# Mutations in a minibinder against an archaeal nucleotidyltransferase domain-containing protein

The starting design was a 64-residue minibinder that laid two helices across a largely helical surface of its target, a nucleotidyltransferase domain-containing protein from Archaea. All structures and effects on binding described here came from computation, not experiment.

Target sequence: MQKLSIALLKKKLPRYPHLSELEIFVMRIKKEDPEFIMLYGSLARGNYTQFSDIDVLCVFNQEFKTPRERFLKAYRCSDGLVQTKTYSLTEFQKNIENGNSFLLKIIAEGFILLSKIPDKKIKKWIELGKINSHIAYFAPY

Starting binder sequence: KKLTPAQRERRRLFMLDAAHKVLDVVEAEAARRGLSTPGELERVFDFAAAVFRAVNRANEGRFQ

Computed backbone of the complex, before any changes:
């Protein structure tokens, strides 16, 4: 799990021309008071092109009445190129702790852009998720 | 070419309006098909996200 500033991301992704879109997204979404924001996808893996979308995981300490409300919470901050995947904190924690392989992979490969959650707490969720993933895999019953 | 703050705000509002329109269509179709489980709705919003990517590409340069 890595934290990176936009300045460091520009150094890591020298061939990607649209990081200003991410910078502006981050400035806007701060106003929505997220728990944490993480870059993932091809930009985080390093296998991007100039046509790649910017994939961002967004977690908020609120519950959402509808899937539309959840989607728009983060997407309203995007100019279109930033593609958002949004969870409530409760949903995110439950999925990580239950061994959700997609989220475990994102956390391992992704870059934290903003976080109010201490690294120690996220690592504890990841550790439990890995145990639960292994138990499900190796438990014959 | 870098957009001015005013151009960027117009693009944001345009894309947000497009998102509402796409969501209206997608949600109406989901209701017509009786899709309601969390997994079904997640797939519906994944499709909507793909449409949003296409809208963004189709409007590249519109605000320059």
């Amino acid at each position: 799990m890595q934290k990176l500033s936009i300045a460091l991301l520009k150094k890591k992704l020298p061939r990607y021309p649209h990081l200003s879109e991410l910078e502006i997204f981050v400035m806007r979404i701060k106003k929505e008071d997220p728990e944490f924001i993480m870059l993932y996808g091809s930009l985080a893996r390093g296998n991007y092109t100039q046509f790649s979308d910017i994939d961002v995981l967004c977690v908020f300490n609120q519950e959402f009445k509808t899937p539309r409300e959840r989607f728009l919470k983060a997407y309203r901050c995007s100019d279109g190129l930033v593609q958002t995947k949004t969870y409530s904190l409760t949903e995110f924690q439950k999925n990580i702790e239950n061994g959700n392989s997609f989220l475990l992979k994102i956390i391992a490969e992704g870059f934290i852009l903003l976080s109010k959650i201490p690294d120690k707490k996220i690592k504890k969720w990841i550790e439990l998720g890995k145990i639960n993933s292994h138990i499900a895999y190796f438990a014959p019953y | 070419k870098k957009l001015t703050p005013a151009q960027r705000e117009r693009r944001r509002l345009f894309m947000l309006d497009a998102a509402h329109k796409v969501l209206d269509v997608v949600e109406a179709e989901a209701a017509r098909r009786g899709l309601s489980t969390p997994g079904e709705l997640e797939r519906v919003f994944d499709f909507a996200a793909a449409v949003f990517r296409a809208v963004n590409r189709a409007n590249e340069g519109r605000f320059q």

On binder helix 1, Arg8 and Arg11 paired with target Glu21 and, for Arg8, Asp79. Further along, binder Leu23 rested against target Arg68, Phe71 and Leu72, while binder Asp24 and Glu27 formed salt bridges to that arginine. Helix 2 covered target Pro67, Phe71 and Tyr75 and made charge pairs with target Lys85 and Asp53. Each binder mutant was compared with the template, meaning the best design up to that point.

## K2E/F45Y

Binder Lys2, in a loop, had no steady partner, and Phe45 on helix 2 lay against target Pro67, Arg68 and Phe71. Relative to the template, K2E/F45Y was predicted to favor complex formation, and both mutations were carried forward. Glu2 grazed target Ser20, while Tyr45 preserved the aromatic packing. The contacts changed too little to explain the gain or assign it to either mutation.

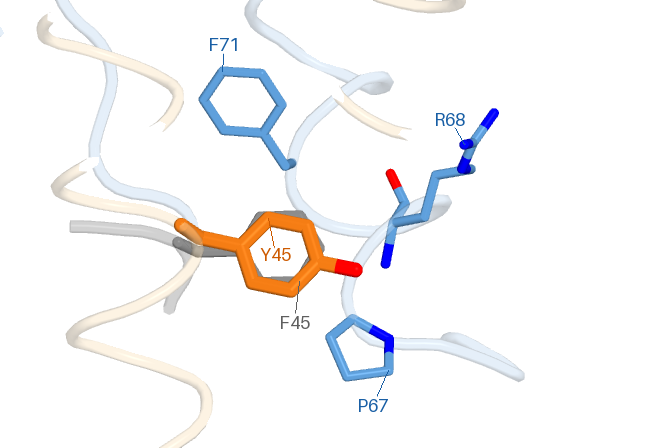
F45Y beside target Pro67, Arg68 and Phe71, with the old side chain gray, the new one orange and target residues blue. Here and below, any dashes link polar atoms that lie close in one sampled model; the description keeps to bonds found in a majority of the models.

## A49G

Binder Ala49 on helix 2 made only marginal contact with target Gln83. The A49G mutant was computed to associate about as readily as the template and was not kept. Glycine retained that light contact, suggesting that the methyl group contributed little.

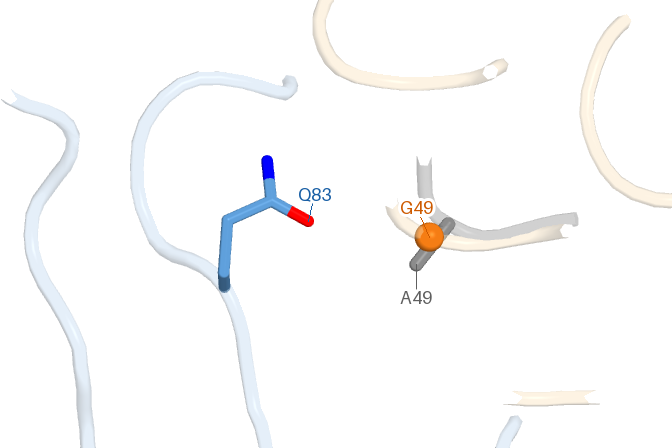
A49G beside target Gln83.

## R11V

In this template, binder Arg11 on helix 1 formed salt bridges with target Glu21 and Asp79. The modelled effect of R11V was to reduce binding, and it was discarded. Valine still touched Asp79 but could not pair with either carboxylate, the likely cost. Elsewhere, binder Phe52 lost contact with target Tyr75, and binder Asn56 gained a hydrogen bond to the target Gly80 backbone.

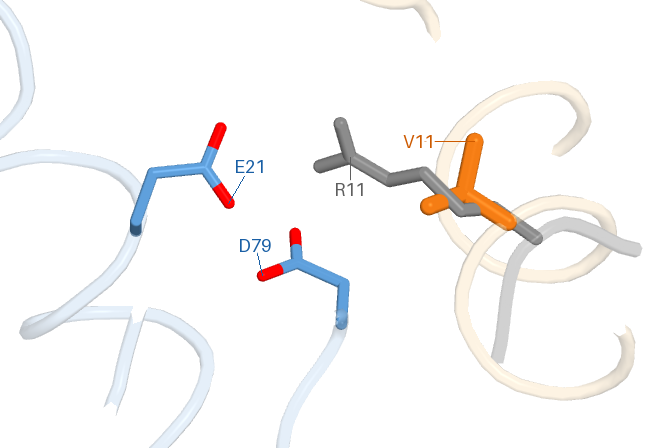
R11V beside target Glu21 and Asp79.

## Y45R/R57P

On binder helix 2, Tyr45 lay against target Pro67, Arg68 and Phe71, while Arg57 paired with target Asp53 and hydrogen-bonded to the target Phe51 backbone. Y45R/R57P gave a weaker predicted binder and was dropped. Arg45 sat near the like charges of target Arg70 and Lys85, and Pro57 had no stable partner. Repulsion, lost contacts and helix distortion by proline may each have contributed.

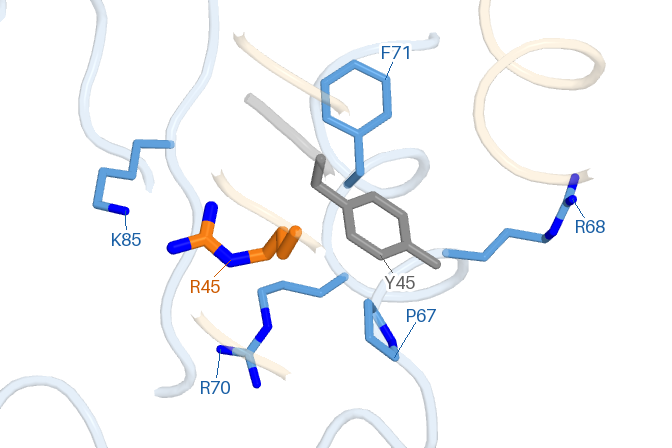
Y45R among target Pro67, Arg68, Arg70, Phe71 and Lys85.

## H20I

Binder His20 on helix 1 hydrogen-bonded to target Arg68. H20I appeared in the model to leave complex formation essentially unaffected, so the template stood. Isoleucine only brushed target Arg68 and Leu72, implying that the hydrogen bond was dispensable.

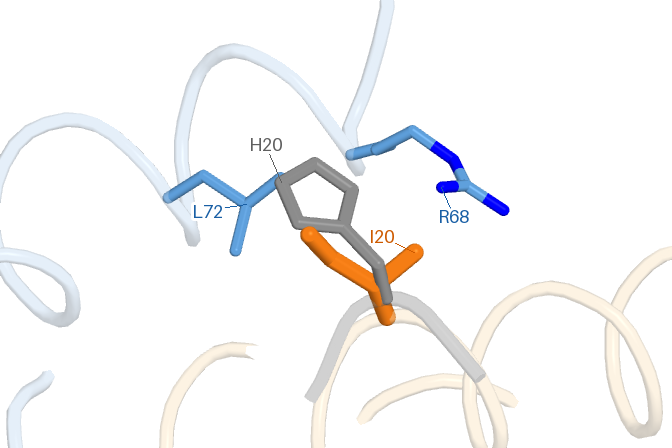
H20I beside target Arg68 and Leu72.

## E2K/R11V

Binder Glu2 lightly touched target Ser20, and Arg11 bridged target Glu21 and Asp79. The E2K/R11V mutant was predicted to associate far less readily than the template and was rejected. It could not be placed reliably on the target, so its contacts were unknown. Because it fared worse than R11V alone, glutamate seemed preferable to lysine at position 2, at least in this background.

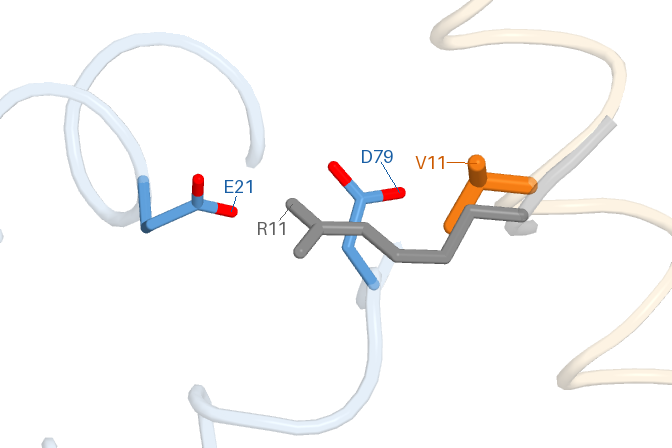
The R11V site with target Glu21 and Asp79.

## R8Y

Binder Arg8 on helix 1 paired with target Glu21 and Asp79 and leaned on target Ile24. The computed effect of R8Y was a large boost to binding, and this mutant became the template. Tyr8 fitted against target Glu21, Ile24, Arg28 and Asp79 and hydrogen-bonded to the target Cys77 backbone. Nearby, binder Glu9 gained a salt bridge to target Arg28, while binder Glu2 and Leu3 settled onto target Ser20 and Glu21, respectively. The ring probably seated this end of the helix more snugly, with its hydroxyl supplying a polar anchor.

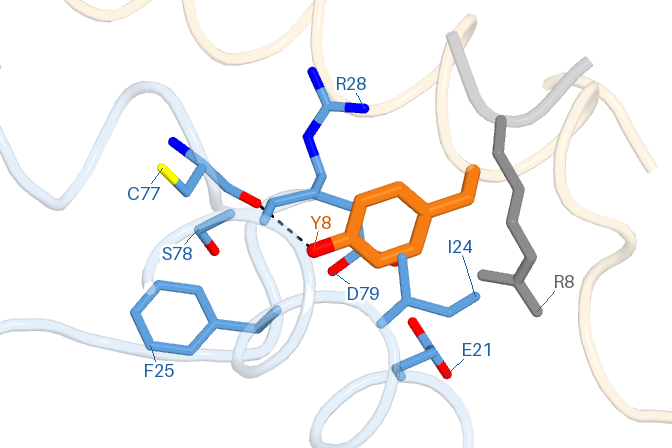
R8Y among target Glu21, Ile24, Phe25, Arg28, Cys77, Ser78 and Asp79.

## H20N

Binder His20 now made both a backbone and a side-chain hydrogen bond with target Arg68. H20N gave an about equally good predicted binder and was not adopted. Asparagine kept both bonds, its amide apparently standing in for the imidazole.

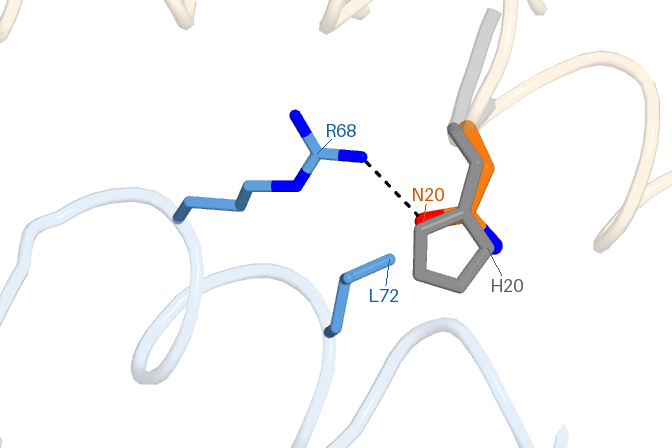
H20N beside target Arg68 and Leu72.

## E9Q

Binder Glu9 on helix 1 formed a salt bridge with target Arg28. Relative to the template, E9Q was predicted to strongly disfavor complex formation and was discarded. Gln9 scarcely reached Arg28, binder Tyr8 lost its bond to target Cys77, and binder Leu3 and Arg12 lost packing on target Glu21 and Arg76, respectively. Since glutamine is similar in size to glutamate, the charge probably helped hold this segment in place.

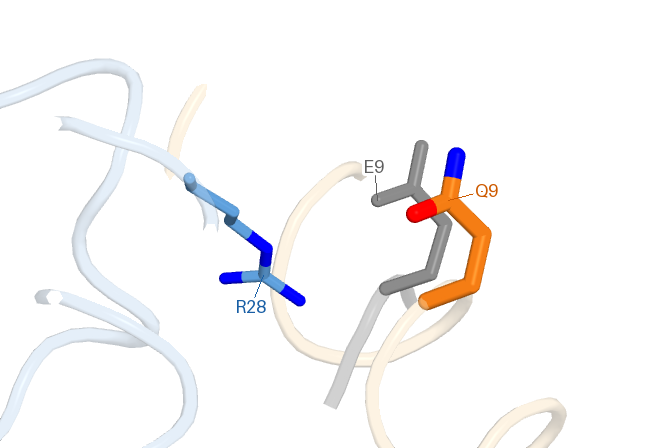
E9Q beside target Arg28.

## H20Q

Binder His20, hydrogen-bonded to target Arg68, was next replaced by glutamine. The mutant was expected to associate about as readily as the template, which was retained. Only the backbone hydrogen bond survived, again suggesting that this side chain mattered little.

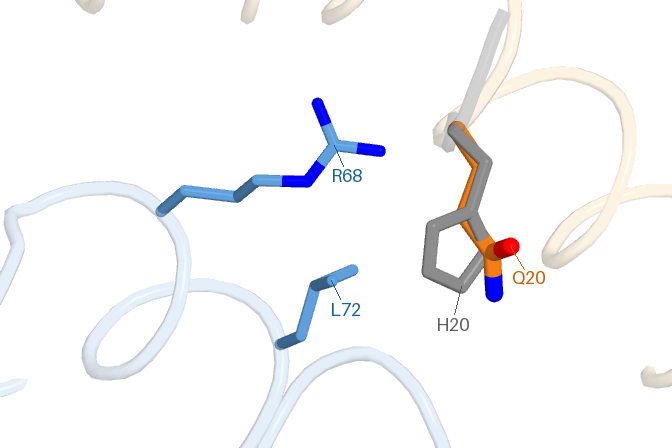
H20Q beside target Arg68 and Leu72.

## L23E

Binder Leu23 on helix 1 nestled against target Arg68, Phe71 and Leu72. L23E sharply reduced modelled binding and was rejected. No dependable arrangement of the complex emerged. A carboxylate was probably costly to bury against the nonpolar phenylalanine and leucine, even with an arginine nearby.

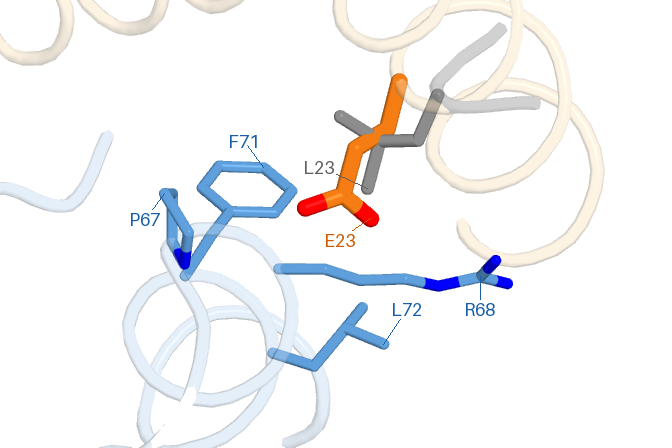
L23E among target Pro67, Arg68, Phe71 and Leu72.

## D46A

Binder Asp46 on helix 2 formed a salt bridge with target Lys85. D46A left the design about as good a binder in the prediction and was not kept. Alanine made no lasting contact. Binder Glu42 also paired with that lysine, which may have made the aspartate redundant.

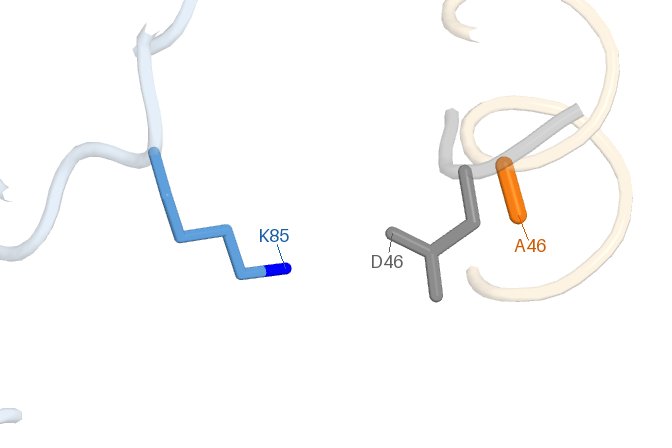
D46A beside target Lys85.

## E9A

Binder Glu9, the partner of target Arg28, was shortened to alanine. E9A was computed to disfavor complex formation greatly, and the template stood. Ala9 had no steady contact, and binder Leu3, Tyr8 and Arg12 lost the same interactions as in E9Q. New packing by binder Tyr45 and Ala49 on target Phe71 apparently could not offset the missing charge.

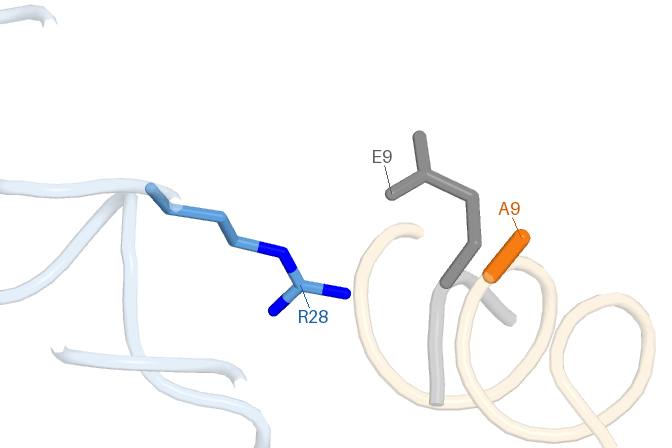
E9A beside target Arg28.

## L3Q/A49I

Binder Leu3, in the loop before helix 1, rested on target Glu21, and Ala49 grazed target Gln83. The L3Q/A49I mutant was predicted to associate less readily than the template and was dropped. Gln3 still lay against Glu21, and Ile49 reached target Phe71. These contacts did not explain the decline or show which mutation caused it.

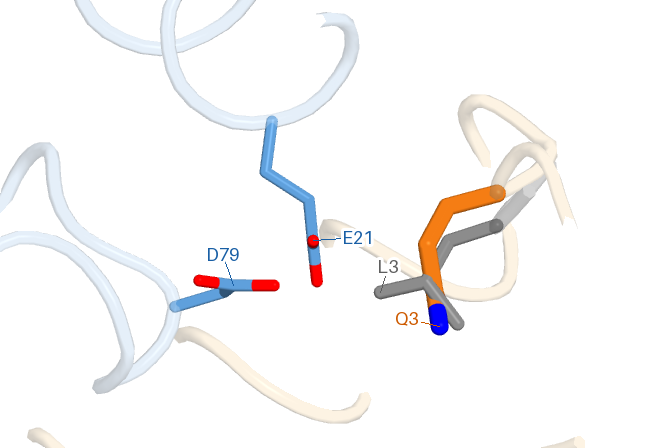
L3Q beside target Glu21 and Asp79.

## F52L

Binder Phe52 on helix 2 contacted target Phe71 and Tyr75. The modelled effect of F52L was to boost binding, and it was carried forward. Leucine kept both partners. Binder Tyr45 gained packing on target Phe71 and binder Arg11 a salt bridge to target Asp79, while binder Arg53 lost one to target Asp55. The smaller nonpolar side chain may have let the helices settle better around the target's aromatic rings.

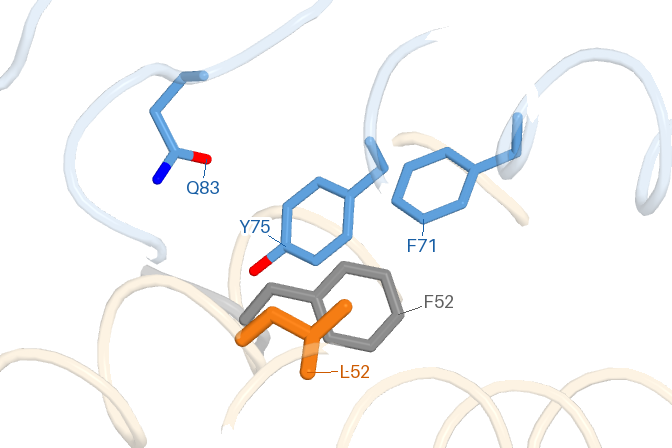
F52L beside target Phe71, Tyr75 and Gln83.

## Y8R/R11K

Binder Tyr8 touched target Glu21, Ile24 and Asp79 and bonded to the Cys77 backbone, while binder Arg11 bridged the two acids. Y8R/R11K gave a predicted binder of about equal strength, so the template was unchanged. Arg8 took over both salt bridges and hydrogen-bonded to target Ser20, and Lys11 bonded to the target Asp79 backbone. Binder Glu9 lost its pairing with target Arg28. Given the earlier gain from R8Y, this alternative polar network may have compensated, although the roles of Lys11 and the Leu52 background were not separated.

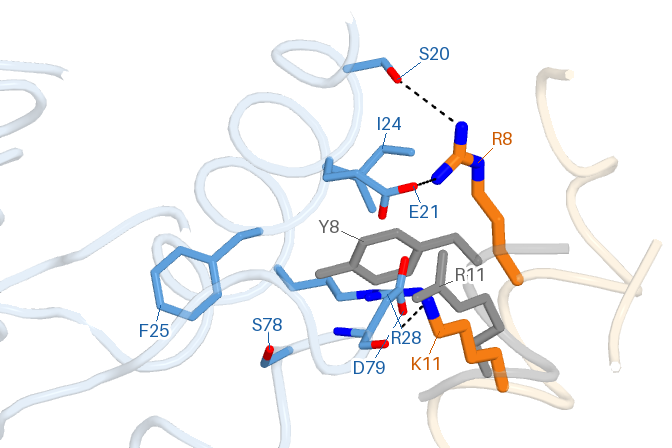
Y8R/R11K among target residues including Ser20, Glu21, Ile24, Arg28 and Asp79.

## R53E

Binder Arg53 on helix 2 paired with target Asp53 and lay against target Gln83. R53E was predicted to leave complex formation largely unaffected and was not adopted. Glu53 stayed against the aspartate despite their like charges, and binder Tyr8 gained contact with target Arg28. The contacts did not clearly explain why the charge reversal was tolerated.

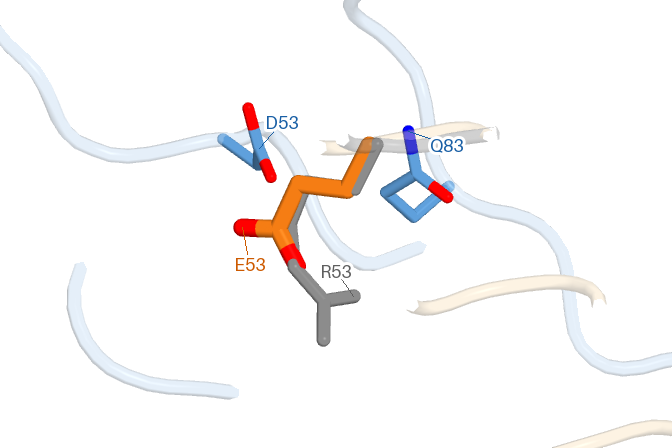
R53E beside target Asp53 and Gln83.

## L41I/R57H

On binder helix 2, Leu41 brushed target Pro67, and Arg57 formed a salt bridge with target Asp53. The L41I/R57H mutant was computed to associate about as readily as the template and was not kept. Ile41 packed more fully on Pro67, His57 hydrogen-bonded to Asp53, and binder Arg11 lost its bridge to target Asp79. Small gains and losses may have cancelled.

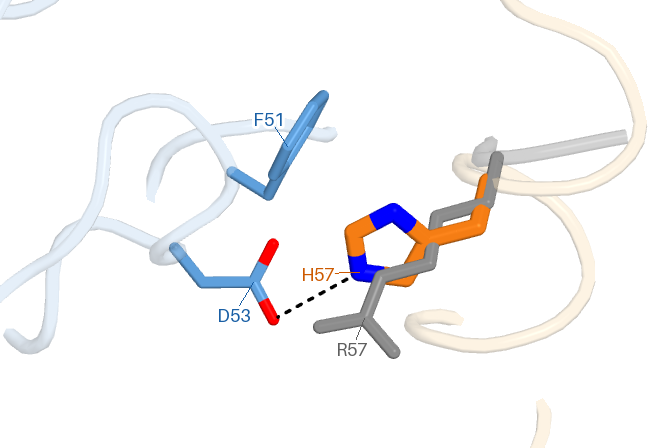
R57H beside target Phe51 and Asp53.

## E9F

Binder Glu9, still paired with target Arg28, was replaced by phenylalanine. E9F left a weaker predicted binder and was discarded. The ring found no steady partner, and binder Leu3 and Tyr8 again lost their respective interactions with target Glu21 and Cys77. Aromatic bulk seemed unable to replace the charge.

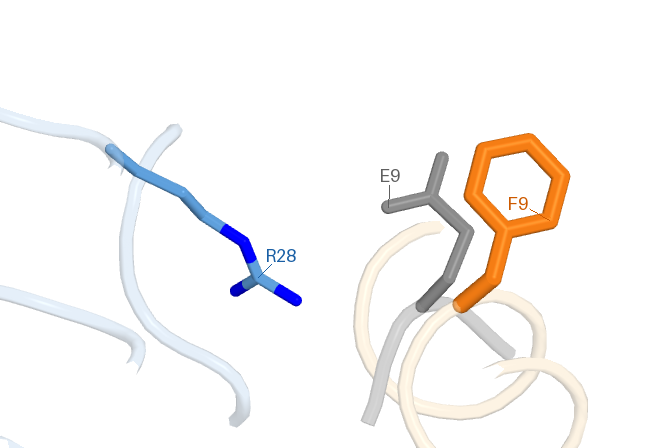
E9F beside target Arg28.

## K2E/R8Y/F45Y/F52L

The best design overall carried these four mutations. It was predicted to bind far better than the starting design, with a confidently modelled interface.

Final binder sequence: KELTPAQYERRRLFMLDAAHKVLDVVEAEAARRGLSTPGELERVYDFAAAVLRAVNRANEGRFQ

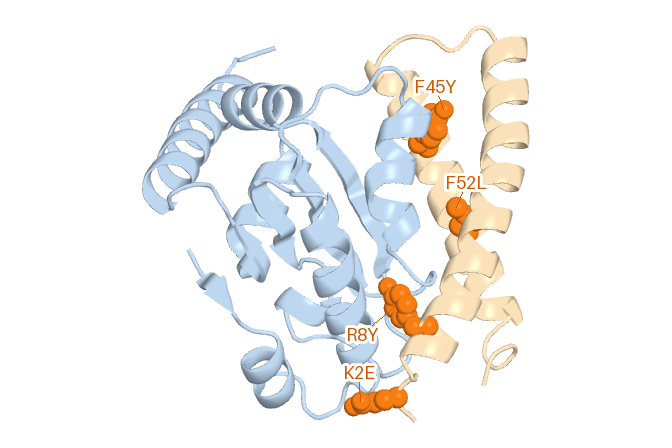
The whole final complex, with the target pale blue, the binder pale orange and the side chains changed by K2E/R8Y/F45Y/F52L as orange spheres.

## What the predictions favored

Near the start of binder helix 1, the predictions favored tyrosine at position 8 against target Ile24 and Cys77, glutamate at 9 facing target Arg28, and arginine at 11 facing target Glu21 and Asp79. These positions appeared to be coupled, since binder Arg8 with Lys11 served about as well in the Leu52 background.

Around target Phe71, they favored nonpolar packing by binder Leu23, an aromatic ring at 45, and leucine over phenylalanine at 52. Binder Tyr45 and Glu2 were favored as a pair. Binder positions 20, 46 and 53 tolerated the substitutions tried, so a modelled hydrogen bond or salt bridge did not always mark an important residue.

The changes to avoid in the binder were an uncharged residue at 9, valine at 11 (especially with lysine at 2) and a carboxylate at 23, along with the combinations Y45R/R57P and L3Q/A49I.